Designing a minibinder against a Peribacillus tyrosine recombinase

The target is a tyrosine-type recombinase/integrase from Peribacillus, possibly a single domain of it.

Target sequence: MLPLLGHMKIKDLTPTHYQKIINKLADKENSKRTVEIIHTTLSNAMNKAVSLEMLSKNPCSGVTIPNKTINQIKEDDDLEYLSKDEVIRFLDAALKENWSYFILFKTPIDTGLRKGEALALQVLDLDFNDNKIKIYKTLNYDVLDIDKMFGPPKTETSYRKVLIDESLAALISRHVIKQKEIKLKLANRYHRETNLVFERGNGLPYSKSTLHRAFIRICRKAGITKHITIHGLRHTHAVLLLESGASLKDVQERLGHKSIQTTADVYAHVSKELEEKSVVGYSKYMDYAQHNMK

Starting binder: HEEEEDEDNEELKELMKKAFNKIIKQFEEEGDDDAEIVKELFEHYSENYNGSIKDYILYAFALILILLDEVTIEEVKEYFSQ

This is the structural model for those sequences.
């Protein structure tokens, strides 16, 4: 009855196993308050199970909820971001599967947008003359009413304009052109009122969980075995931007919020360790020999 | 016996509703898009809840596993549809 827990029955759950689970939740940048609420939810259920004599003892008792700082980075490869090689494999797998998923996932990888910010992009938010994207709203997933589809920015610093390179601008422009052709073909069957850049082919936003399924499927096709989410693409952008030679200030401004201040110590450590690799990566990126510039 | 079981089932349903609403509110206040995943799981729970403490525990763990990215919400839905 309990296959969802893998090979462990609820009665076999120990305080040690539960403590590891809580530590993992805290390591995923969940606040202590959020982890406390989740813990309380499960502990209350376990207390009820004890009162119903389904368990002899609540395994959630005595757990310590860590108060981890954002500046802690794991020293191993458990970090929840994609390496450059993983990004290349991921984007290749996305392109082979579906153009719309390719451009959708490439956008946060190359811009650092939050998932909700990317999904809320409307065509009028794109400035191809200046290669900038206006960010000032998020998508409300369960709402198809255009008057309620968008939510306000999460923080006062979330309003921003993000510079994009000419390569990404060309891809997004191509995508918008493809949309115009589809709008003409479908006529009144296309929901023009949404004006969304990223949509399911008829102007409507993607359905619930469609993106999660696509993301996980594409990760598997790319041979990416680590546990990463679509939100991790924003973290991936921050790390890759540092690897390319950007400062922590550049990362903070591009990501557009004050909460990154507690993350600054984490990225400072990464930036210092990557300095020599950045020089090598720059030389390789420029590839002067291939372009006959020695 | 039956009325007592029904009252316990309604108590558990209301407790889970309160718990999900607290979690959703906390994620929304933090600007975390995982609020939408929690809403989707709660909607599935509301449509399929049979009133048992086992289902309460399983949905609580399913939420944790989704937030740890160890399962997808679609895998959870598929599990409960069997």
């Amino acid at each position: 009855m309990l296959p969802l827990l893998g090979h462990m029955k609820i009665k076999d759950l120990t305080p040690t196993h539960y403590q590891k689970i809580i530590n993992k939740l805290a390591d995923k940048e969940n606040s202590k308050r959020t982890v406390e609420i989740i813990h309380t939810t499960l502990s209350n259920a376990m207390n009820k199970a004890v009162s119903l004599e389904m368990l002899s003892k609540n395994p959630c008792s005595g757990v310590t909820i860590p108060n981890k700082t954002i500046n802690q980075i794991k020293e191993d490869d458990d970090l929840e971001y994609l390496s450059k090689d993983e990004v290349i494999r991921f984007l290749d797998a996305a392109l082979k599967e579906n153009w719309s998923y390719f451009i959708l996932f490439k956008t946060p990888i190359d811009t650092g947008l939050r998932k909700g910010e990317a999904l809320a992009l409307q065509v009028l938010d794109l400035d191809f003359n200046d290669n900038k994207i206006k960010i000032y709203k998020t998508l409300n997933y369960d709402v198809l009413d255009i008057d309620k589809m968008f939510g306000p920015p999460k923080t006062e610093t979330s309003y921003r304009k993000v510079l994009i390179d000419e390569s990404l601008a060309a891809l997004i422009s191509r995508h918008v052109i493809k949309q115009k052709e589809i709008k003409l073909k479908l006529a009144n069957r296309y929901h023009r009122e949404t004006n969304l850049v990223f949509e399911r082919g008829n102007g409507l936003p993607y359905s619930k969980s469609t993106l999660h399924r696509a993301f996980i499927r594409i990760c598997r096709k790319a041979g990416i075995t680590k546990h990463i989410t679509i939100h991790g693409l924003r973290h991936t952008h921050a790390v890759l931007l540092l690897e390319s030679g950007a400062s922590l200030k550049d990362v903070q401004e591009r990501l557009g919020h004050k909460s990154i201040q507690t993350t600054a110590d984490v990225y400072a450590h990464v930036s210092k360790e990557l300095e020599e690799k950045s020089v090598v990566g720059y030389s390789k990126y420029m590839d002067y020999a291939q372009h006959n510039m020695k | 016996h039956e009325e007592e079981e029904d009252e316990d089932n309604e108590e558990l349903k209301e407790l889970m509703k309160k718990a999900f609403n607290k979690i959703i509110k906390q994620f929304e206040e933090e600007g975390d898009d995982d609020a939408e995943i929690v809403k989707e799981l709660f909607e599935h729970y509301s449509e399929n809840y049979n009133g048992s403490i086992k289902d309460y525990i399983l949905y609580a763990f399913a939420l944790i596993l989704i937030l740890l990215d160890e399962v997808t919400i679609e895998e959870v839905k598929e599990y409960f549809s069997q």

All structures and binding effects here are model predictions, and experiments might show something different.

The binder's Glu40, in helix 2, makes no steady contact with the target. Is binding lost with E40Q? Yes, predicted binding falls sharply against the parent, meaning the best design so far, here the starting one. The variant cannot be placed on the target with confidence. The edit removes a negative charge, but the contacts do not explain why that matters.

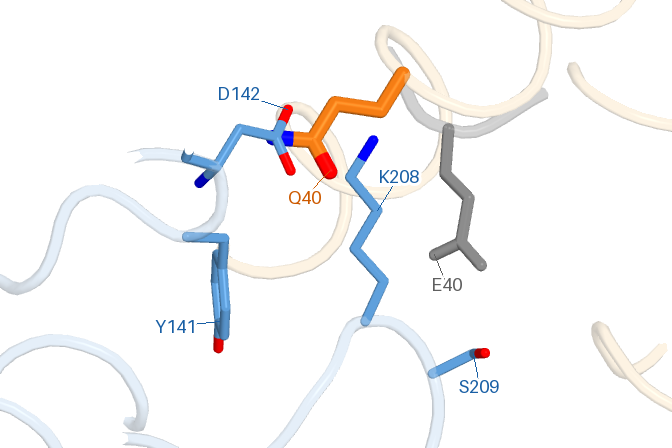
E40Q near the target's Tyr141, Asp142, Lys208 and Ser209, with the old side chain gray, the new one orange and target residues blue. Only one of the repeated predictions is pictured each time, with dashes for its possible hydrogen bonds; the text goes by what most predictions agree on, which may be fewer bonds.

Glu74, in binder helix 4, grazes the target's Arg213. Would E74D help or hurt the interaction? Neither, really, in the prediction. The shorter aspartate has no steady partner, which suggests the original contact contributes little.

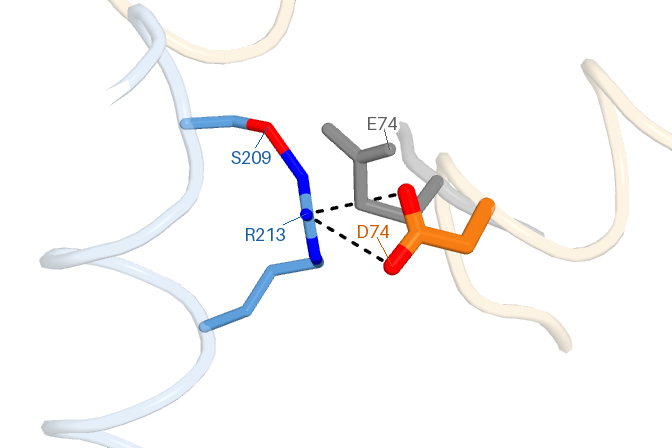
E74D with the target's Ser209 and Arg213.

Neither Glu36 in binder helix 2 nor Lys77 in helix 4 touches the target steadily. Is the E36V+K77E variant a stronger binder than the parent? No, it is predicted to be far weaker, with no reliable binding position. The contacts offer no explanation, and either edit could be responsible.

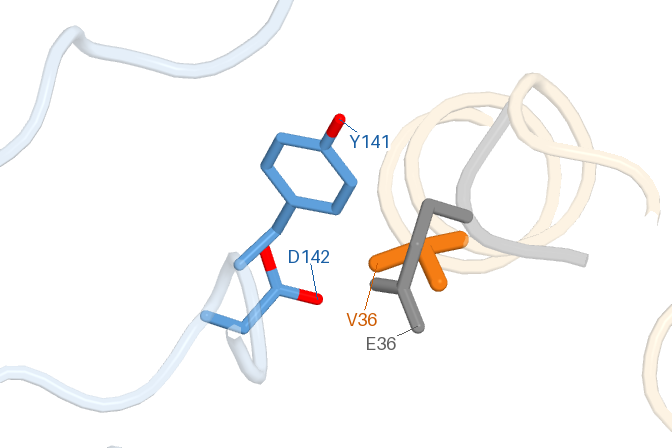
E36V with the target's Tyr141 and Asp142.

Ile53, in binder helix 3, nestles against the target's Ala45, Lys48, Ala49, Leu52 and Met54. Is binding lost with I53F? Yes, modelled binding declines. Phenylalanine keeps Ala49 and Met54 and reaches the target's Ile10, but gives up the rest. The binder shifts, and its Ile64 replaces its Phe61 against the target's Leu42. The ring is probably too bulky for a hollow that suits isoleucine.

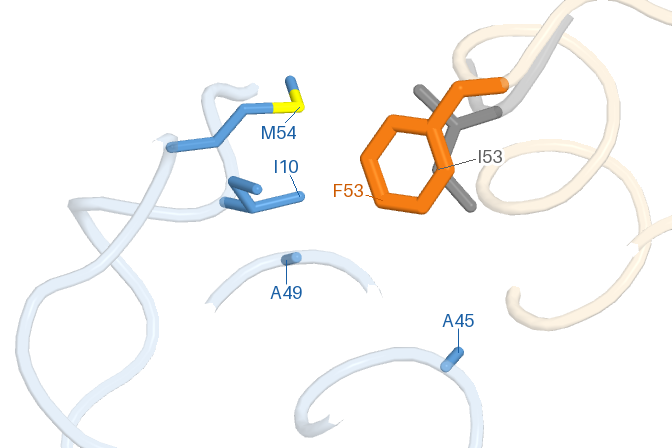
I53F among the target's Ile10, Ala45, Ala49 and Met54.

Would E74K, reversing the charge of the binder glutamate that brushes the target's Arg213, help or hurt? Neither: predicted binding is about the same. The lysine finds no lasting partner, though the binder shifts and its Leu65 meets the target's Met1. Charge at position 74 seems to matter little.

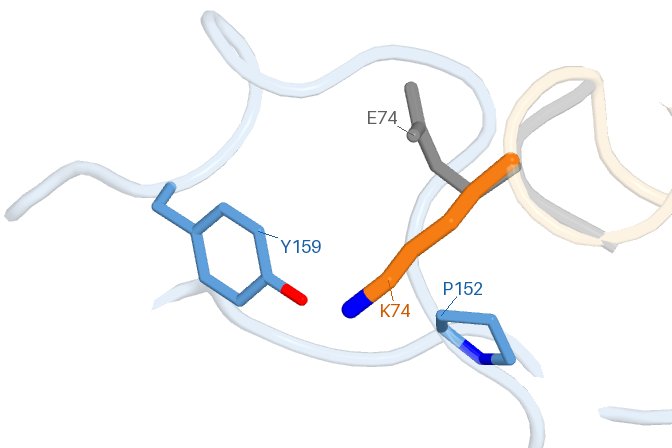
E74K with the target's Pro152 and Tyr159.

Leu12, in binder helix 1, rests against the target's Lys48. Is the L12I variant a stronger binder than the parent? Yes, it is predicted to be stronger, and it becomes the new parent. Isoleucine itself only skims Lys48. However, the binder's Ile23 and Tyr56 now pack against the target's Thr41, and Tyr56 hydrogen-bonds to that residue's backbone. The gain seems indirect, with the altered branching perhaps letting helices 1 and 3 settle closer.

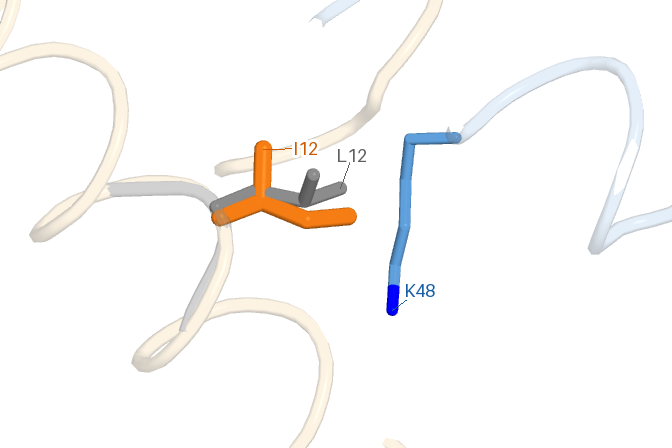
L12I beside the target's Lys48.

The binder's Gln26 lies against the target's Arg33, Thr34 and Ile37, while its Lys54 just reaches the target's Met54. Is binding lost with Q26E+K54Y? Yes, computed binding declines. Glu26 keeps its neighbours and adds a salt bridge to Arg33, and Tyr54 packs on the target's Ile10 and Met54. The binder's Leu58 also reaches Ile10, but its Lys22 leaves the target's Ile37 and its Tyr79 leaves Leu5. Those losses may outweigh the gains, though neither edit can be blamed alone.

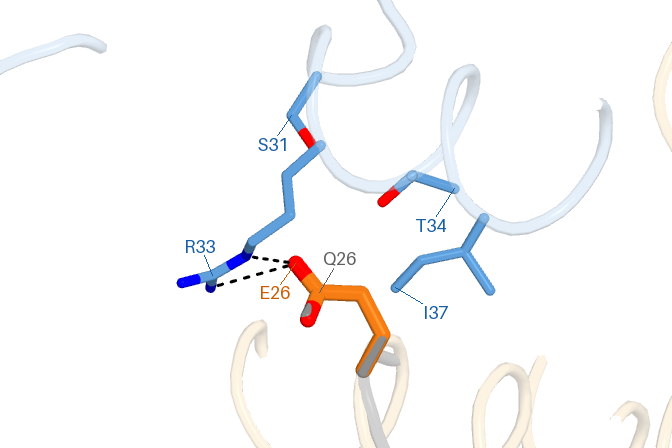
Q26E with the target's Ser31, Arg33, Thr34 and Ile37.

In binder helix 3, Ile64 contacts the target's Leu25 and Ile38, and Leu68 contacts its Lys24 and Leu25. Would I64T+L68N help or hurt? Hurt, by prediction. Thr64 trades its partners for the target's Ile21. Asn68 keeps its own and hydrogen-bonds to the Leu25 backbone, while the binder's Asp33 gains a salt bridge to the target's Arg200. Together, the polar side chains probably cover this hydrophobic patch less well.

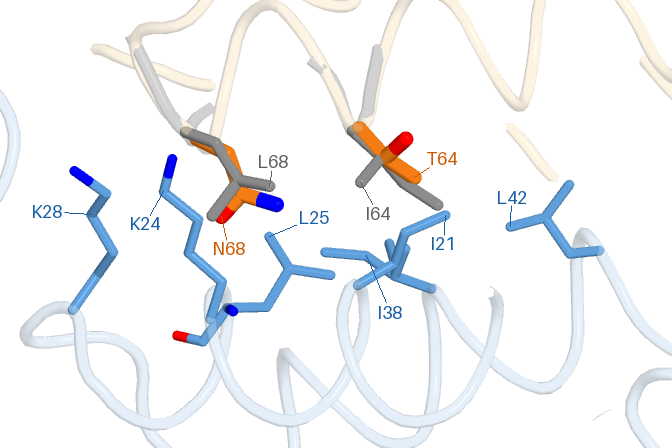
I64T+L68N among the target's Ile21, Lys24, Leu25 and Ile38.

The binder's Lys22 leans on the target's Ile37, and its terminal Gln82 has no steady partner. Is the K22R+Q82D variant a stronger binder? No, it is modelled as equivalent, so the parent stays. Arg22 keeps the Ile37 contact, as another long side chain might, and Asp82 remains free. New hydrogen bonds from the backbone of binder residues 30 to 32 to the target's Ser207 and Thr210 bring no evident benefit.

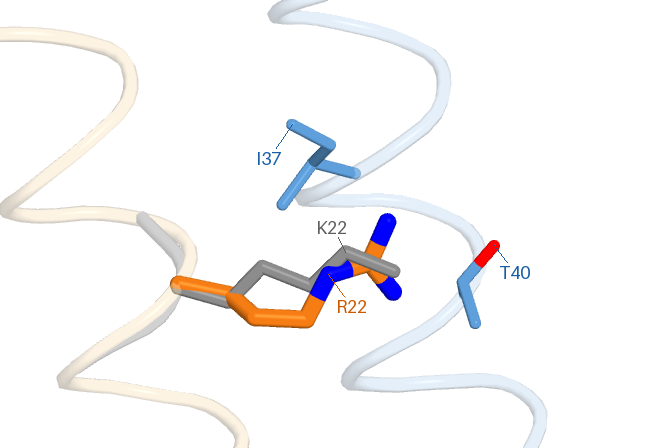
K22R with the target's Ile37 and Thr40.

Is binding lost with I64K alone, which replaces the binder isoleucine lying against the target's Leu25 and Ile38? Yes, predicted binding drops steeply, and no dependable arrangement of the complex emerges. Burying a charge among hydrocarbon side chains is costly. Along with the threonine variant, this suggests position 64 needs to be hydrophobic.

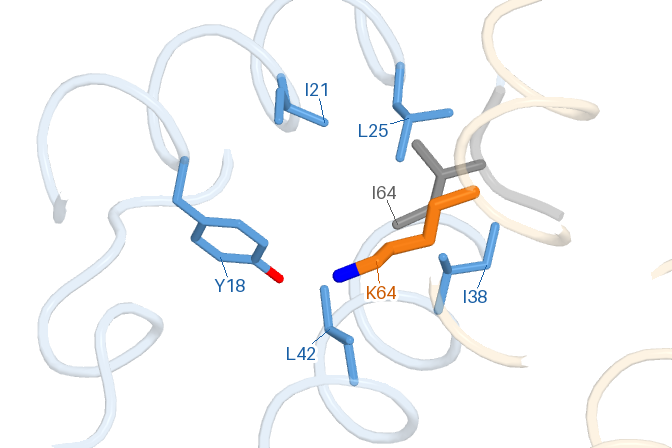
I64K among the target's Tyr18, Ile21, Leu25, Ile38 and Leu42.

The binder's Phe27 sits against the target's Thr34, and its Tyr79 against the target's Leu2 and Leu5. Would F27K+Y79L help or hurt? They are predicted to hurt badly, leaving the binder's placement uncertain. Losing either ring could disturb the interface or the binder's own packing, and this variant cannot tell them apart.

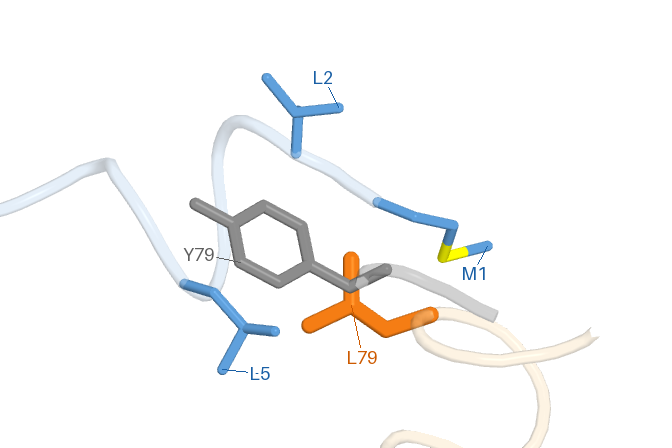
Y79L with the target's Met1, Leu2 and Leu5.

K22N+Y79G shortens the binder side chain on the target's Ile37 and removes the one on its Leu2 and Leu5. Is this variant a stronger binder? No, it is predicted to be equivalent and is not kept. Asn22 makes only slight contact with Ile37, and Gly79 has no steady partner. Both original contacts look dispensable, which weakens the earlier explanation for Q26E+K54Y. It also points to F27K as the likelier problem in the previous variant, without proving it.

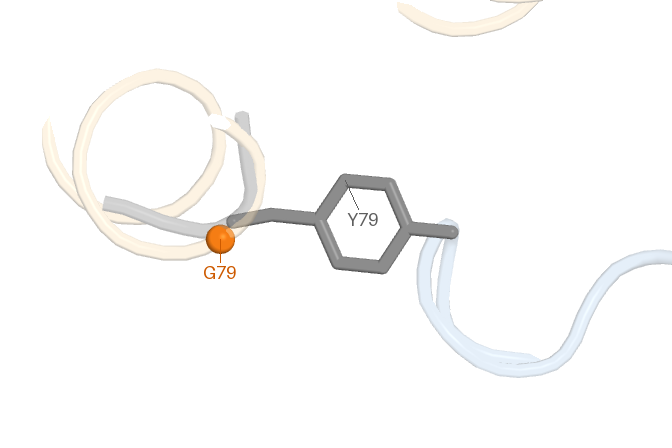
Y79G, with no target residue close enough to be drawn.

Ala19, in binder helix 1, packs against the target's Thr41, and Ala60, in helix 3, lightly touches Thr41 and Leu42. Is binding lost with A19G+A60G? No, predicted binding improves, and this variant becomes the parent. The Gly19 backbone hydrogen-bonds to Thr41, while Gly60 still brushes Leu42. The binder's Leu15, Phe20 and Lys54 gain contacts with the target's Asn44, Thr41 and Ile10 respectively, though its Lys22 leaves Ile37. Glycine usually destabilizes helices, but here shedding methyl groups may allow a closer approach. The credit belongs to the pair.

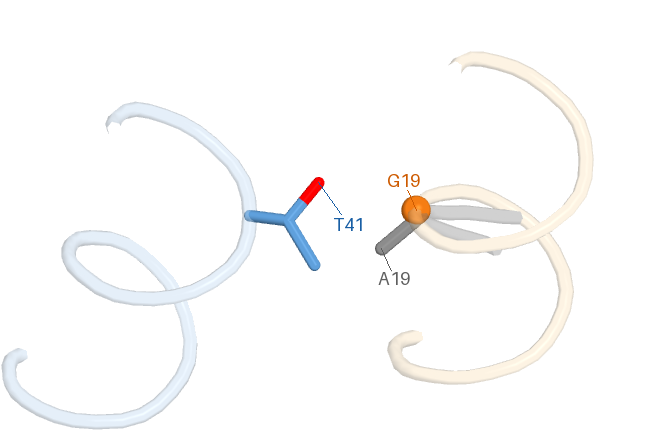
A19G beside the target's Thr41.

The binder's Leu65 packs on the target's Leu5, which its Val76 only grazes. Would L65F+V76I help or hurt? Neither, really, according to the prediction, and the parent stays. Phe65 adds the target's Met8 and Ile76 brushes its Leu2, while the binder's Lys54 loses the target's Ile10. This edge of the interface appears to accept larger hydrophobic groups without rewarding them.

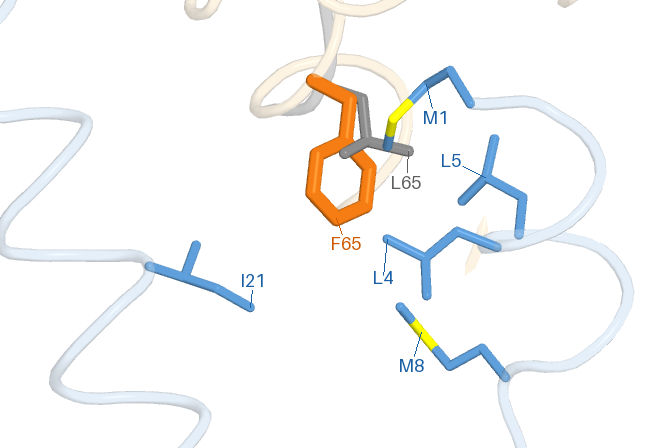
L65F with the target's Met1, Leu4, Leu5, Met8 and Ile21.

The binder's Leu68 now spans the target's Lys24, Leu25 and Lys28. Is the L68A variant a stronger binder? No, it is predicted to be far weaker. Alanine retains only Leu25. The binder's Leu67 and Asp69 make new contacts with Lys28, but its Leu15, Gly19 and Phe20 lose their hold on the target's Asn44 and Thr41. Leucine's reach across the lysines' hydrocarbon stems probably steadies the whole binder, a role asparagine may have partly filled earlier.

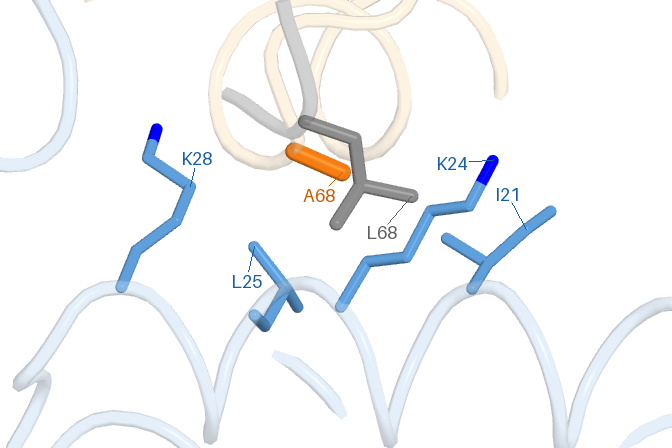
L68A with the target's Ile21, Lys24, Leu25 and Lys28.

The best design overall carries L12I+A19G+A60G. It is predicted to bind far better than the starting design, with a confidently modelled interface.

Final binder: HEEEEDEDNEEIKELMKKGFNKIIKQFEEEGDDDAEIVKELFEHYSENYNGSIKDYILYGFALILILLDEVTIEEVKEYFSQ

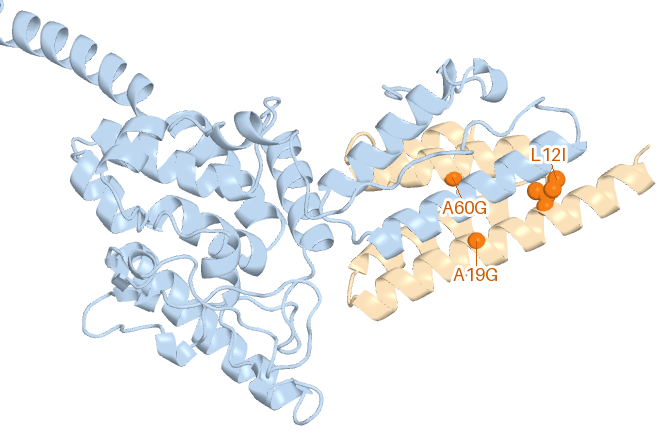
The final complex, with the target pale blue, the binder pale orange and the side chains that differ from the start as orange spheres.

The predictions favor a hydrophobic face on binder helix 3. Ile53 fits beside the target's Ala45 and Ala49, Ile57 and Phe61 cover its Met46 and nearby residues, Ile64 meets its Leu25 and Ile38, and Leu68 extends from its Lys24 to Lys28. Around the target's Thr41, they favor a close fit, with glycines at binder positions 19 and 60 together, isoleucine at 12, and contacts from Phe20, Ile23 and Tyr56. The binder's Gln26 and Phe27 lie against the target's Thr34. At the rim, the binder's Glu11, Asp33, Asp34, Asp69 and Glu70 pair with the target's Lys48, Arg200, Arg213, Lys28 and Lys24 respectively, though no edit tests these bridges directly.

In the binder, the predictions argue against a bulky ring at 53, a charge at 64, polar residues at 64 and 68 together, and a short side chain at 68. Positions 22, 65, 74, 76, 79 and 82 look more forgiving. Phe27, Glu40 and the Glu36 and Lys77 pair are safer left alone, even though only Phe27 touches the target steadily.